Researcher: The target is an allene oxide cyclase barrel-like domain-containing protein.

Target sequence: MQIAGVDLYINHPRVALGSPDWIPDDLDLDGKPATSSDTHVILRAQAQTVLIKVRLFRDHGEGVATDSSFTTVLDQTLYLADRRFAVGDVLGESRFVKYIGGPQRWHARISVDDPDGYAHAIDVVLRPES

Starting minibinder: LIEKLKKYQTPKVKFEEKNGFIIITFFKISNEEAVELFNKLFKGYPQVEFPFNGKFTLEIPKEELEDFLKKQ

Modelled complex:
């Protein structure tokens, strides 16, 4: 089920997703569409000229159908110590934060409309882990 | 809910309902103004931060927001 949506401008061509805490300073795309730590994902997204769209879904095991034209770029567990999920650029100048409840550990599947370029639309599927 | 929210529309904030979501669009609004308005309408709703780089849009599930407000 979709639990949030956000359309925003970003001032840097990298979006940060996950913990609202400080982003690890050694987190680098290294040419990939996305990369992650235990707490944060960064991914390549279109800055400045258009609103990018991020949709957040919660999956309790029933499966969540997202846009079938999107490509999954990352699939891993995130640790959210205060059970909040943040969306914004890596500069921290513009972000959205939502309390999602549940456990501290969440499996995140992240899909984008353009894995080879700068994403304009991003789907995040969060499934609780014990 | 949407009828109540539309009473608070200004040149800086627009409300609409679509596909089971309340859609809030902010235009050229400071973070402080957005937080103040949101807290006036949805005091205690667990939304902790907003974008502030001019325009942004939030989509909130209508039922989640209604259930929250009924428990005030």
């Amino acid at each position: 089920m979709q639990i949030a949506g956000v359309d925003l401008y970003i001032n840097h061509p990298r979006v940060a997703l996950g913990s609202p805490d400080w982003i690890p300073d050694d987190l680098d795309l290294d040419g990939k569409p996305a990369t992650s730590s235990d707490t944060h994902v960064i991914l390549r997204a279109q800055a400045q000229t258009v609103l990018i769209k991020v949709r957040l879904f919660r999956d309790h095991g029933e499966g969540v159908a997202t846009d079938s034209s999107f490509t999954t770029v990352l699939d891993q567990t995130l640790y959210l110590a205060d059970r909040r999920f943040a969306v914004g650029d890596v500069l921290g100048e513009s972000r959205f934060v939502k309390y999602i409840g549940g456990p501290q550990r969440w499996h995140a599947r992240i899909s984008v409309d353009d894995p080879d370029g700068y994403a304009h639309a991003i789907d995040v599927v969060l499934r609780p882990e014990s | 809910l949407i009828e109540k929210l539309k009473k608070y529309q200004t040149p800086k904030v627009k409300f609409e309902e679509k596909n089971g979501f309340i859609i809030i669009t902010f235009f050229k609004i400071s973070n402080e103004e957005a937080v103040e308005l949101f807290n006036k309408l949805f005091k205690g709703y667990p939304q902790v931060e907003f974008p502030f780089n001019g325009k942004f849009t939030l989509e909130i599930p209508k039922e989640e927001l209604e259930d929250f407000l009924k428990k005030q």

Modeller: Every structure and outcome here is computed, and no affinity is measured.

Researcher: In the binder's fourth strand, Thr57 and Glu59 hydrogen-bond backbone to backbone with target Asp7 and Gly5. Glu59 also forms a salt bridge with target Lys53, but lies near Asp7's like charge. Is Thr57Ile+Glu59Ala favourable for binding?

Modeller: Favourable, as predicted, so it becomes the working design. Both backbone bonds persist, Ile57 reaches target Leu51, and Ala59 sheds both charge interactions. Added hydrophobic contact may help, but neither mutation is isolated.

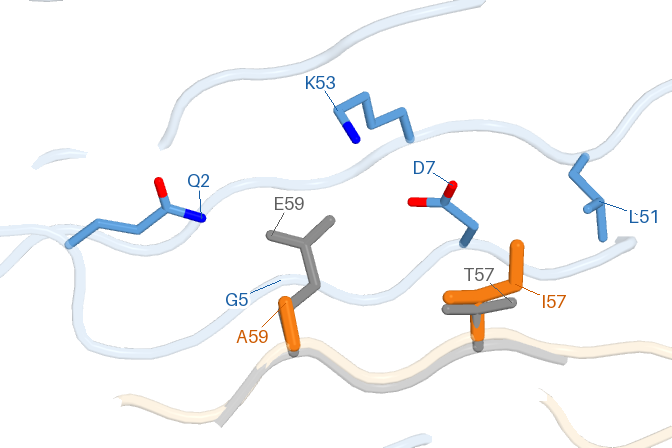
Thr57Ile+Glu59Ala near target Gly5, Asp7, Leu51 and Lys53, with old side chains gray, new ones orange and target residues blue. Dashes in these pictures mark polar contacts in a single prediction; only those that persist from model to model count as bonds in the text.

Researcher: Phe21, in the second strand, rests against target Gln2, and loop residue Lys55 against target Leu51. How does Phe21Pro+Lys55Arg rank against the working design?

Modeller: Below it, with no reliable placement predicted. Proline lacks a backbone NH and may disrupt the strand, though either mutation could be responsible.

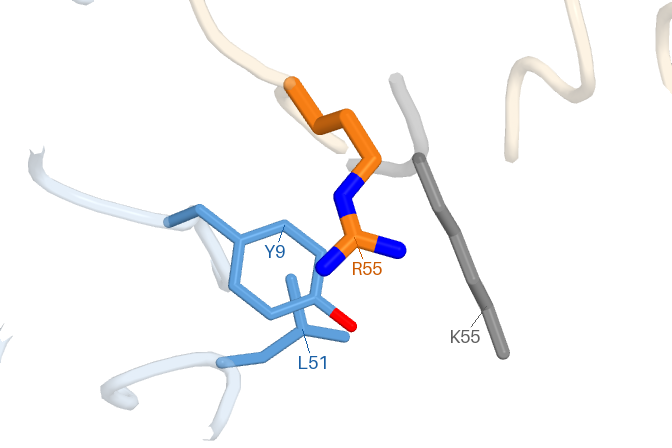
Lys55Arg overlaid on the earlier pose, beside target Tyr9 and Leu51.

Researcher: Fourth-strand Leu58 contacts target Val6 and Phe96. Would Leu58Ile bind more weakly or more strongly?

Modeller: More weakly, the prediction suggests, and the pose becomes uncertain. Isoleucine branches next to the backbone, which may suit this hydrophobic patch poorly.

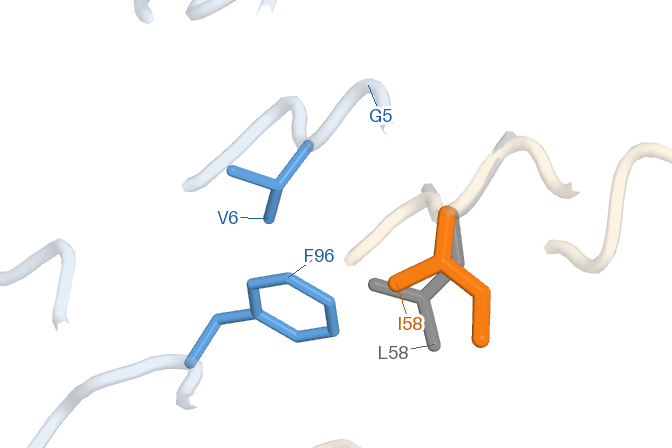
Leu58Ile overlaid on the earlier pose, with target Val6 and Phe96.

Researcher: Phe21 still touches target Gln2. Is Phe21Trp beneficial, detrimental or neutral?

Modeller: Detrimental in the model, which finds no convincing arrangement. The larger ring may be hard to accommodate.

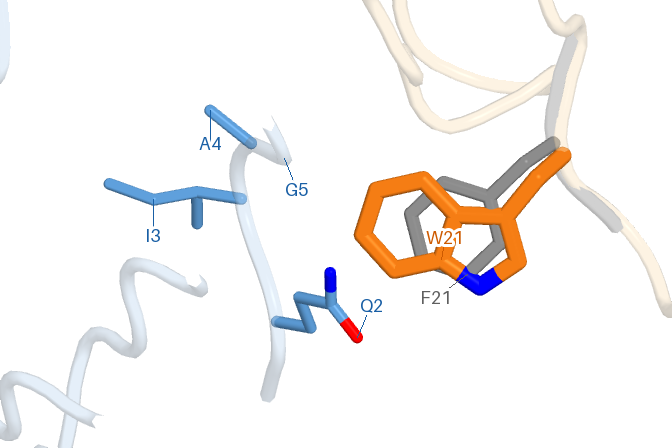
Phe21Trp overlaid on the earlier pose, near target Gln2 and Ile3.

Researcher: In the third strand, Glu49 has a salt bridge to target Arg95 and a backbone bond to Val97. Pro51 touches target Leu8 and Arg95. Does Glu49Arg+Pro51Leu enhance or reduce affinity?

Modeller: It greatly reduces predicted affinity, leaving no dependable pose. Arg49 could repel Arg95, but Leu51's part cannot be separated.

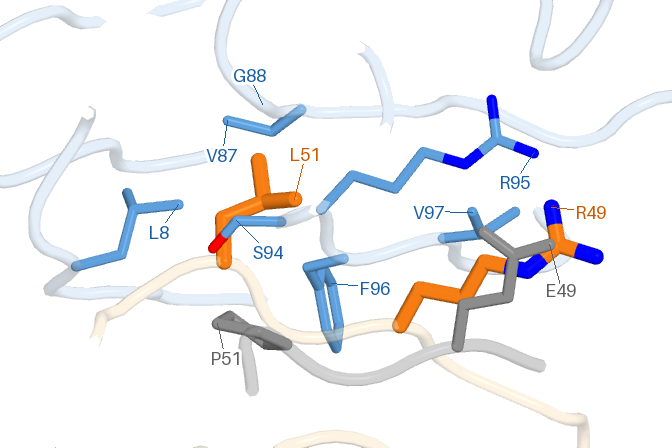
Glu49Arg+Pro51Leu overlaid on the earlier pose, near target Leu8, Arg95 and Val97.

Researcher: Suppose I claim that Pro51Gln, replacing that proline against target Leu8 and Arg95, makes a better binder. Do you agree?

Modeller: As a prediction, yes, and it is carried forward. Gln51 hydrogen-bonds to target Gly92's backbone and pairs its own backbone with Arg95, although Glu49 loses its bridge to that arginine. Gaining a backbone NH probably extends the strand pairing.

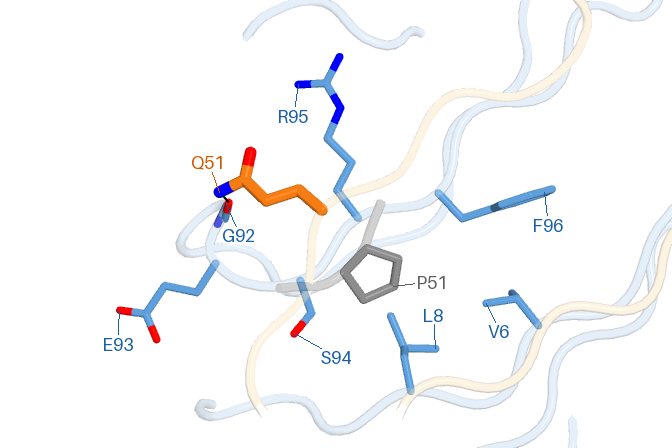
Pro51Gln with target Leu8, Gly92 and Arg95.

Researcher: Fourth-strand Phe56 lies against target Val6 and Leu8. Is Phe56Ala favourable or unfavourable?

Modeller: Strongly unfavourable in this prediction, with no trustworthy pose. Lost hydrophobic packing may matter in this design, though that is only an inference.

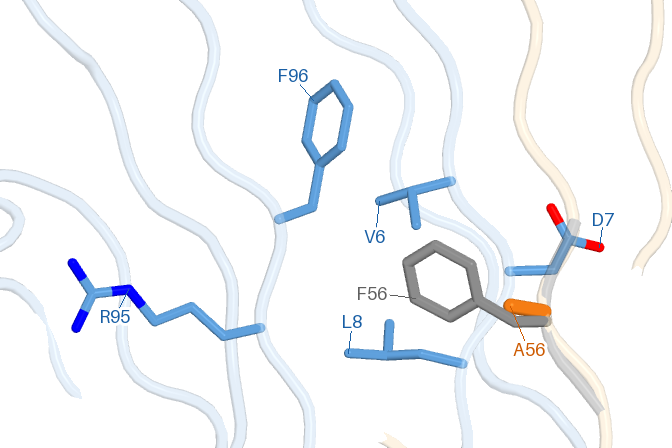
Phe56Ala overlaid on the earlier pose, with target Val6 and Leu8.

Researcher: Third-strand Phe50 contacts target Phe96. Where does Phe50His rank?

Modeller: Below the working design in predicted binding. His50 only grazes target Glu93, Ser94 and Arg95, and binder residues 47, 49 and 51 lose their backbone bonds to the target. The more polar ring seems to unsettle the whole strand.

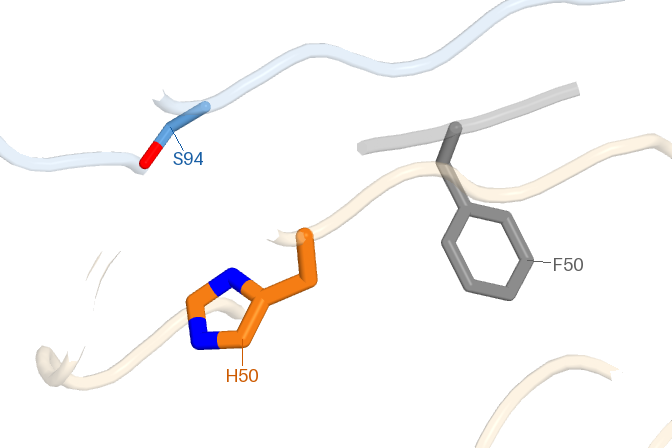
Phe50His near target Ser94, with the old binder overlaid on the new pose.

Researcher: Ala59 sits against target Gly5 and bonds to its backbone. Would Ala59Glu bind more weakly or more strongly?

Modeller: More strongly, by prediction, and it joins the working design. The restored glutamate bridges to target Lys53 and hydrogen-bonds to Gln2, apparently outweighing repulsion from Asp7. This suggests Ile57 drove the first gain, although the background has changed.

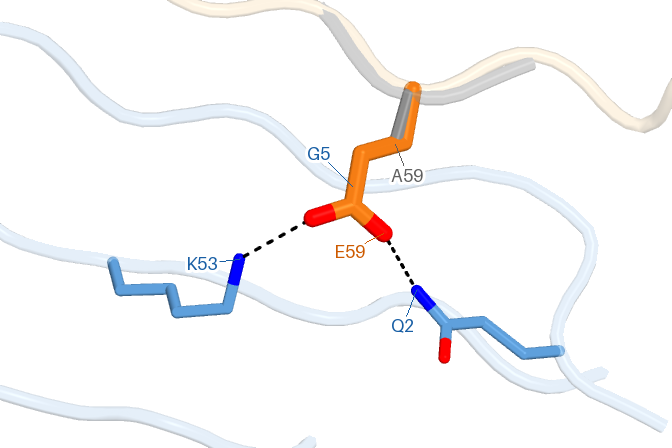
Ala59Glu with target Gln2, Gly5 and Lys53.

Researcher: Phe21 contacts target Gln2, while loop residue Gly54 has no consistent partner. How would you label Phe21Leu+Gly54Met?

Modeller: Highly detrimental, as computed. Leu21 still touches Gln2 and Met54 reaches target Tyr9, while Gln51 loses a hydrogen bond to target Glu93's backbone. These contacts hardly explain the drop. The loop may need glycine's flexibility, but neither mutation is isolated.

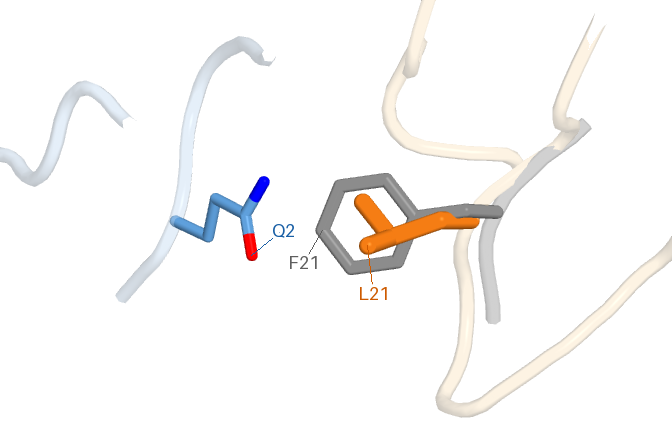
Phe21Leu beside target Gln2.

Researcher: Ile57 bonds to target Asp7's backbone and touches both Asp7 and Leu51. How does Ile57Arg affect affinity?

Modeller: It is predicted to be neutral, so Ile57 stays. Arg57 keeps the backbone bond and forms a salt bridge with Asp7, but leaves Leu51 and approaches the target's positive Lys53. The gains and losses plausibly cancel.

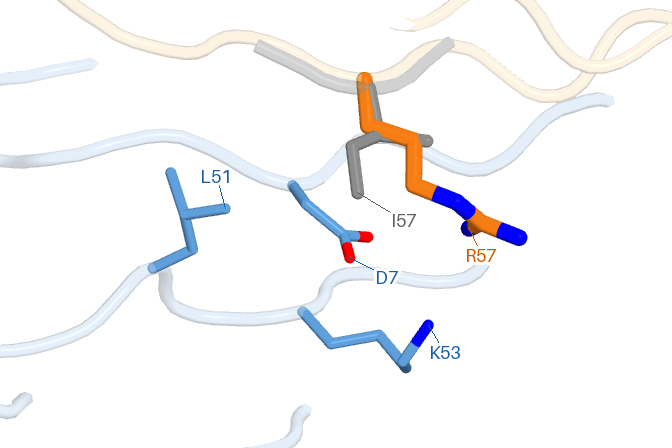
Ile57Arg with target Asp7, Leu51 and Lys53.

Researcher: Glu49 now bridges to target Arg84, keeping its backbone bond with Val97. Would you agree that Glu49Arg alone binds better?

Modeller: No, it is predicted to bind far worse, with no settled pose. A positive charge near target Arg84 and Arg95 is the likely problem, and could also account for the earlier result with Glu49Arg+Pro51Leu.

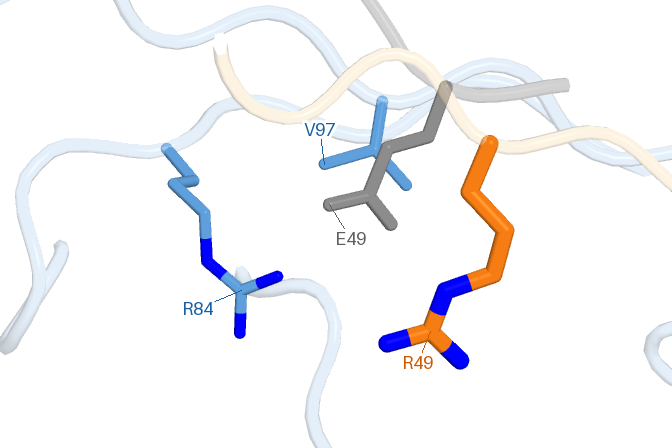
Glu49Arg with target Arg84 and Val97.

Researcher: Loop residue Gln47 leans on target Tyr99 and bonds to it backbone to backbone. Is Gln47Gly favourable?

Modeller: Favourable in the model, and the working design takes it on. Gly47 keeps only the backbone bond. No new contact explains the gain, though glycine may let the loop pair with less strain.

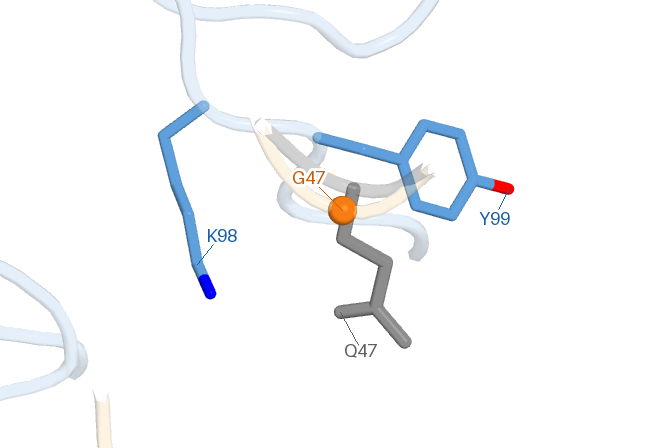
Gln47Gly beside target Lys98 and Tyr99.

Researcher: Lys55 rests on target Leu51. How does Lys55Asn rank?

Modeller: Level with the working design in predicted binding, and it is not kept. The shorter Asn55 scarcely reaches Leu51, so that contact probably contributes little.

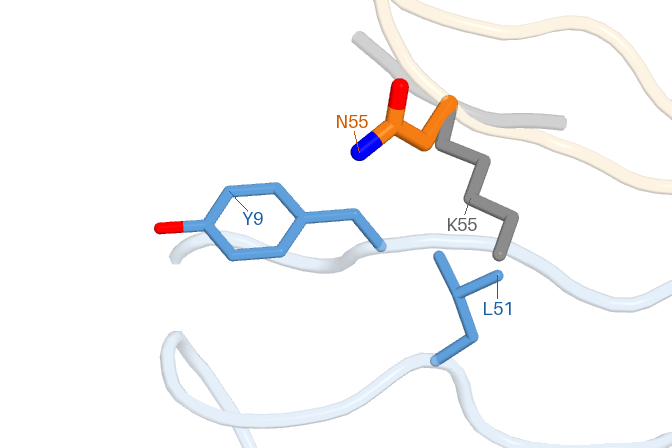
Lys55Asn near target Tyr9 and Leu51.

Researcher: With Glu49 bridging to target Arg84 and Lys55 on target Leu51, would Glu49Asp+Lys55Asn be weaker or stronger?

Modeller: Probably neither; the predictions are roughly equal, so nothing is adopted. Asp49 loses the bridge but keeps the backbone bond to target Val97, and Asn55 again just brushes Leu51. Avoiding positive charge at 49 seems more important than the bridge itself.

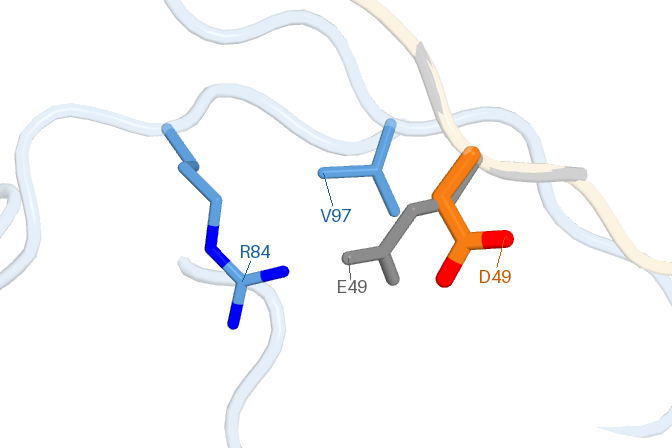
Glu49Asp with target Arg84 and Val97.

Researcher: Leu58 contacts target Phe96. Is Leu58Phe beneficial, detrimental or neutral?

Modeller: Neutral, as modelled, and Leu58 remains. Phe58 touches target Val6 too, and binder Phe56 gains contact with target Arg95 and Phe96, without evident benefit. Unlike isoleucine, both leucine and phenylalanine are unbranched at the beta carbon, which may explain why both fit.

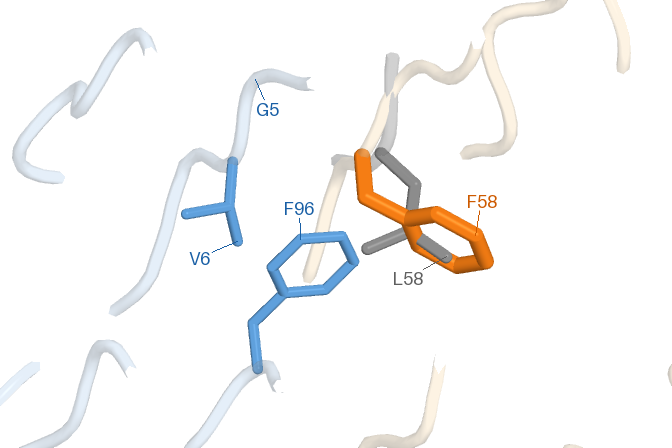
Leu58Phe with target Val6 and Phe96.

Researcher: Phe56 still lies against target Val6 and Leu8. How would you categorise Phe56Ala in the present working design?

Modeller: Affinity-neutral in this prediction, and not adopted. Ala56 merely grazes target Asp7, while Glu49 gains contact with target Val97. The same mutation was very damaging before Ala59Glu and Gln47Gly, so those may make the ring dispensable, though the contacts don't establish how.

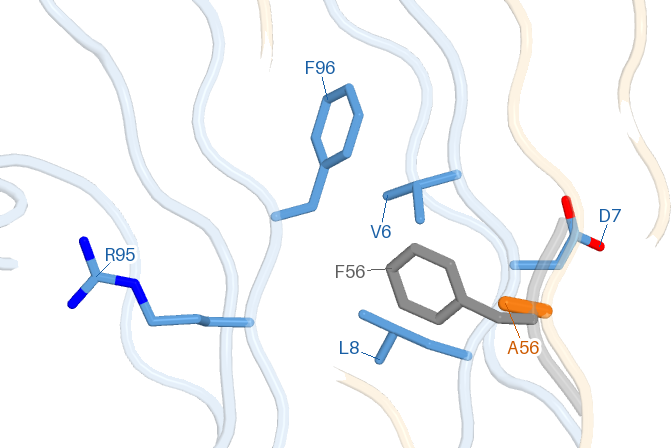
Phe56Ala with target Val6, Asp7 and Leu8.

Researcher: Which design is best overall?

Modeller: The one carrying Gln47Gly+Pro51Gln+Thr57Ile, with Glu59 restored. It is predicted to bind far better than the start, with a confidently modelled interface.

Final sequence: LIEKLKKYQTPKVKFEEKNGFIIITFFKISNEEAVELFNKLFKGYPGVEFQFNGKFILEIPKEELEDFLKKQ

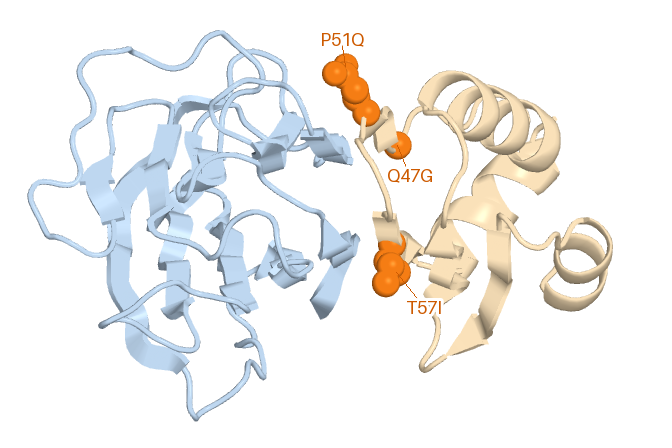
The whole final complex, with the target pale blue, the binder pale orange and side chains that differ from the start as orange spheres.

Researcher: What does this target want from a binder?

Modeller: The predictions favour backbone pairing along two target strands. Binder positions 47, 49 and 51 pair with target Tyr99, Val97 and Arg95, while 57 and 59 pair with Asp7 and Gly5. Glycine suits 47, glutamine rather than proline suits 51, and 49 takes either acidic residue. Isoleucine or arginine serves at 57, and glutamate at 59 complements target Lys53.

They also favour hydrophobic side chains toward target Val6, Leu8 and Phe96: leucine or phenylalanine at 58, and phenylalanine at 56, whose importance depends on the background. Phe21 and Phe50 are best retained, while 55 tolerates asparagine.

Above all, the predictions argue against arginine at 49. They also disfavour isoleucine at 58, histidine at 50, tryptophan at 21, and the pairs Phe21Pro+Lys55Arg and Phe21Leu+Gly54Met.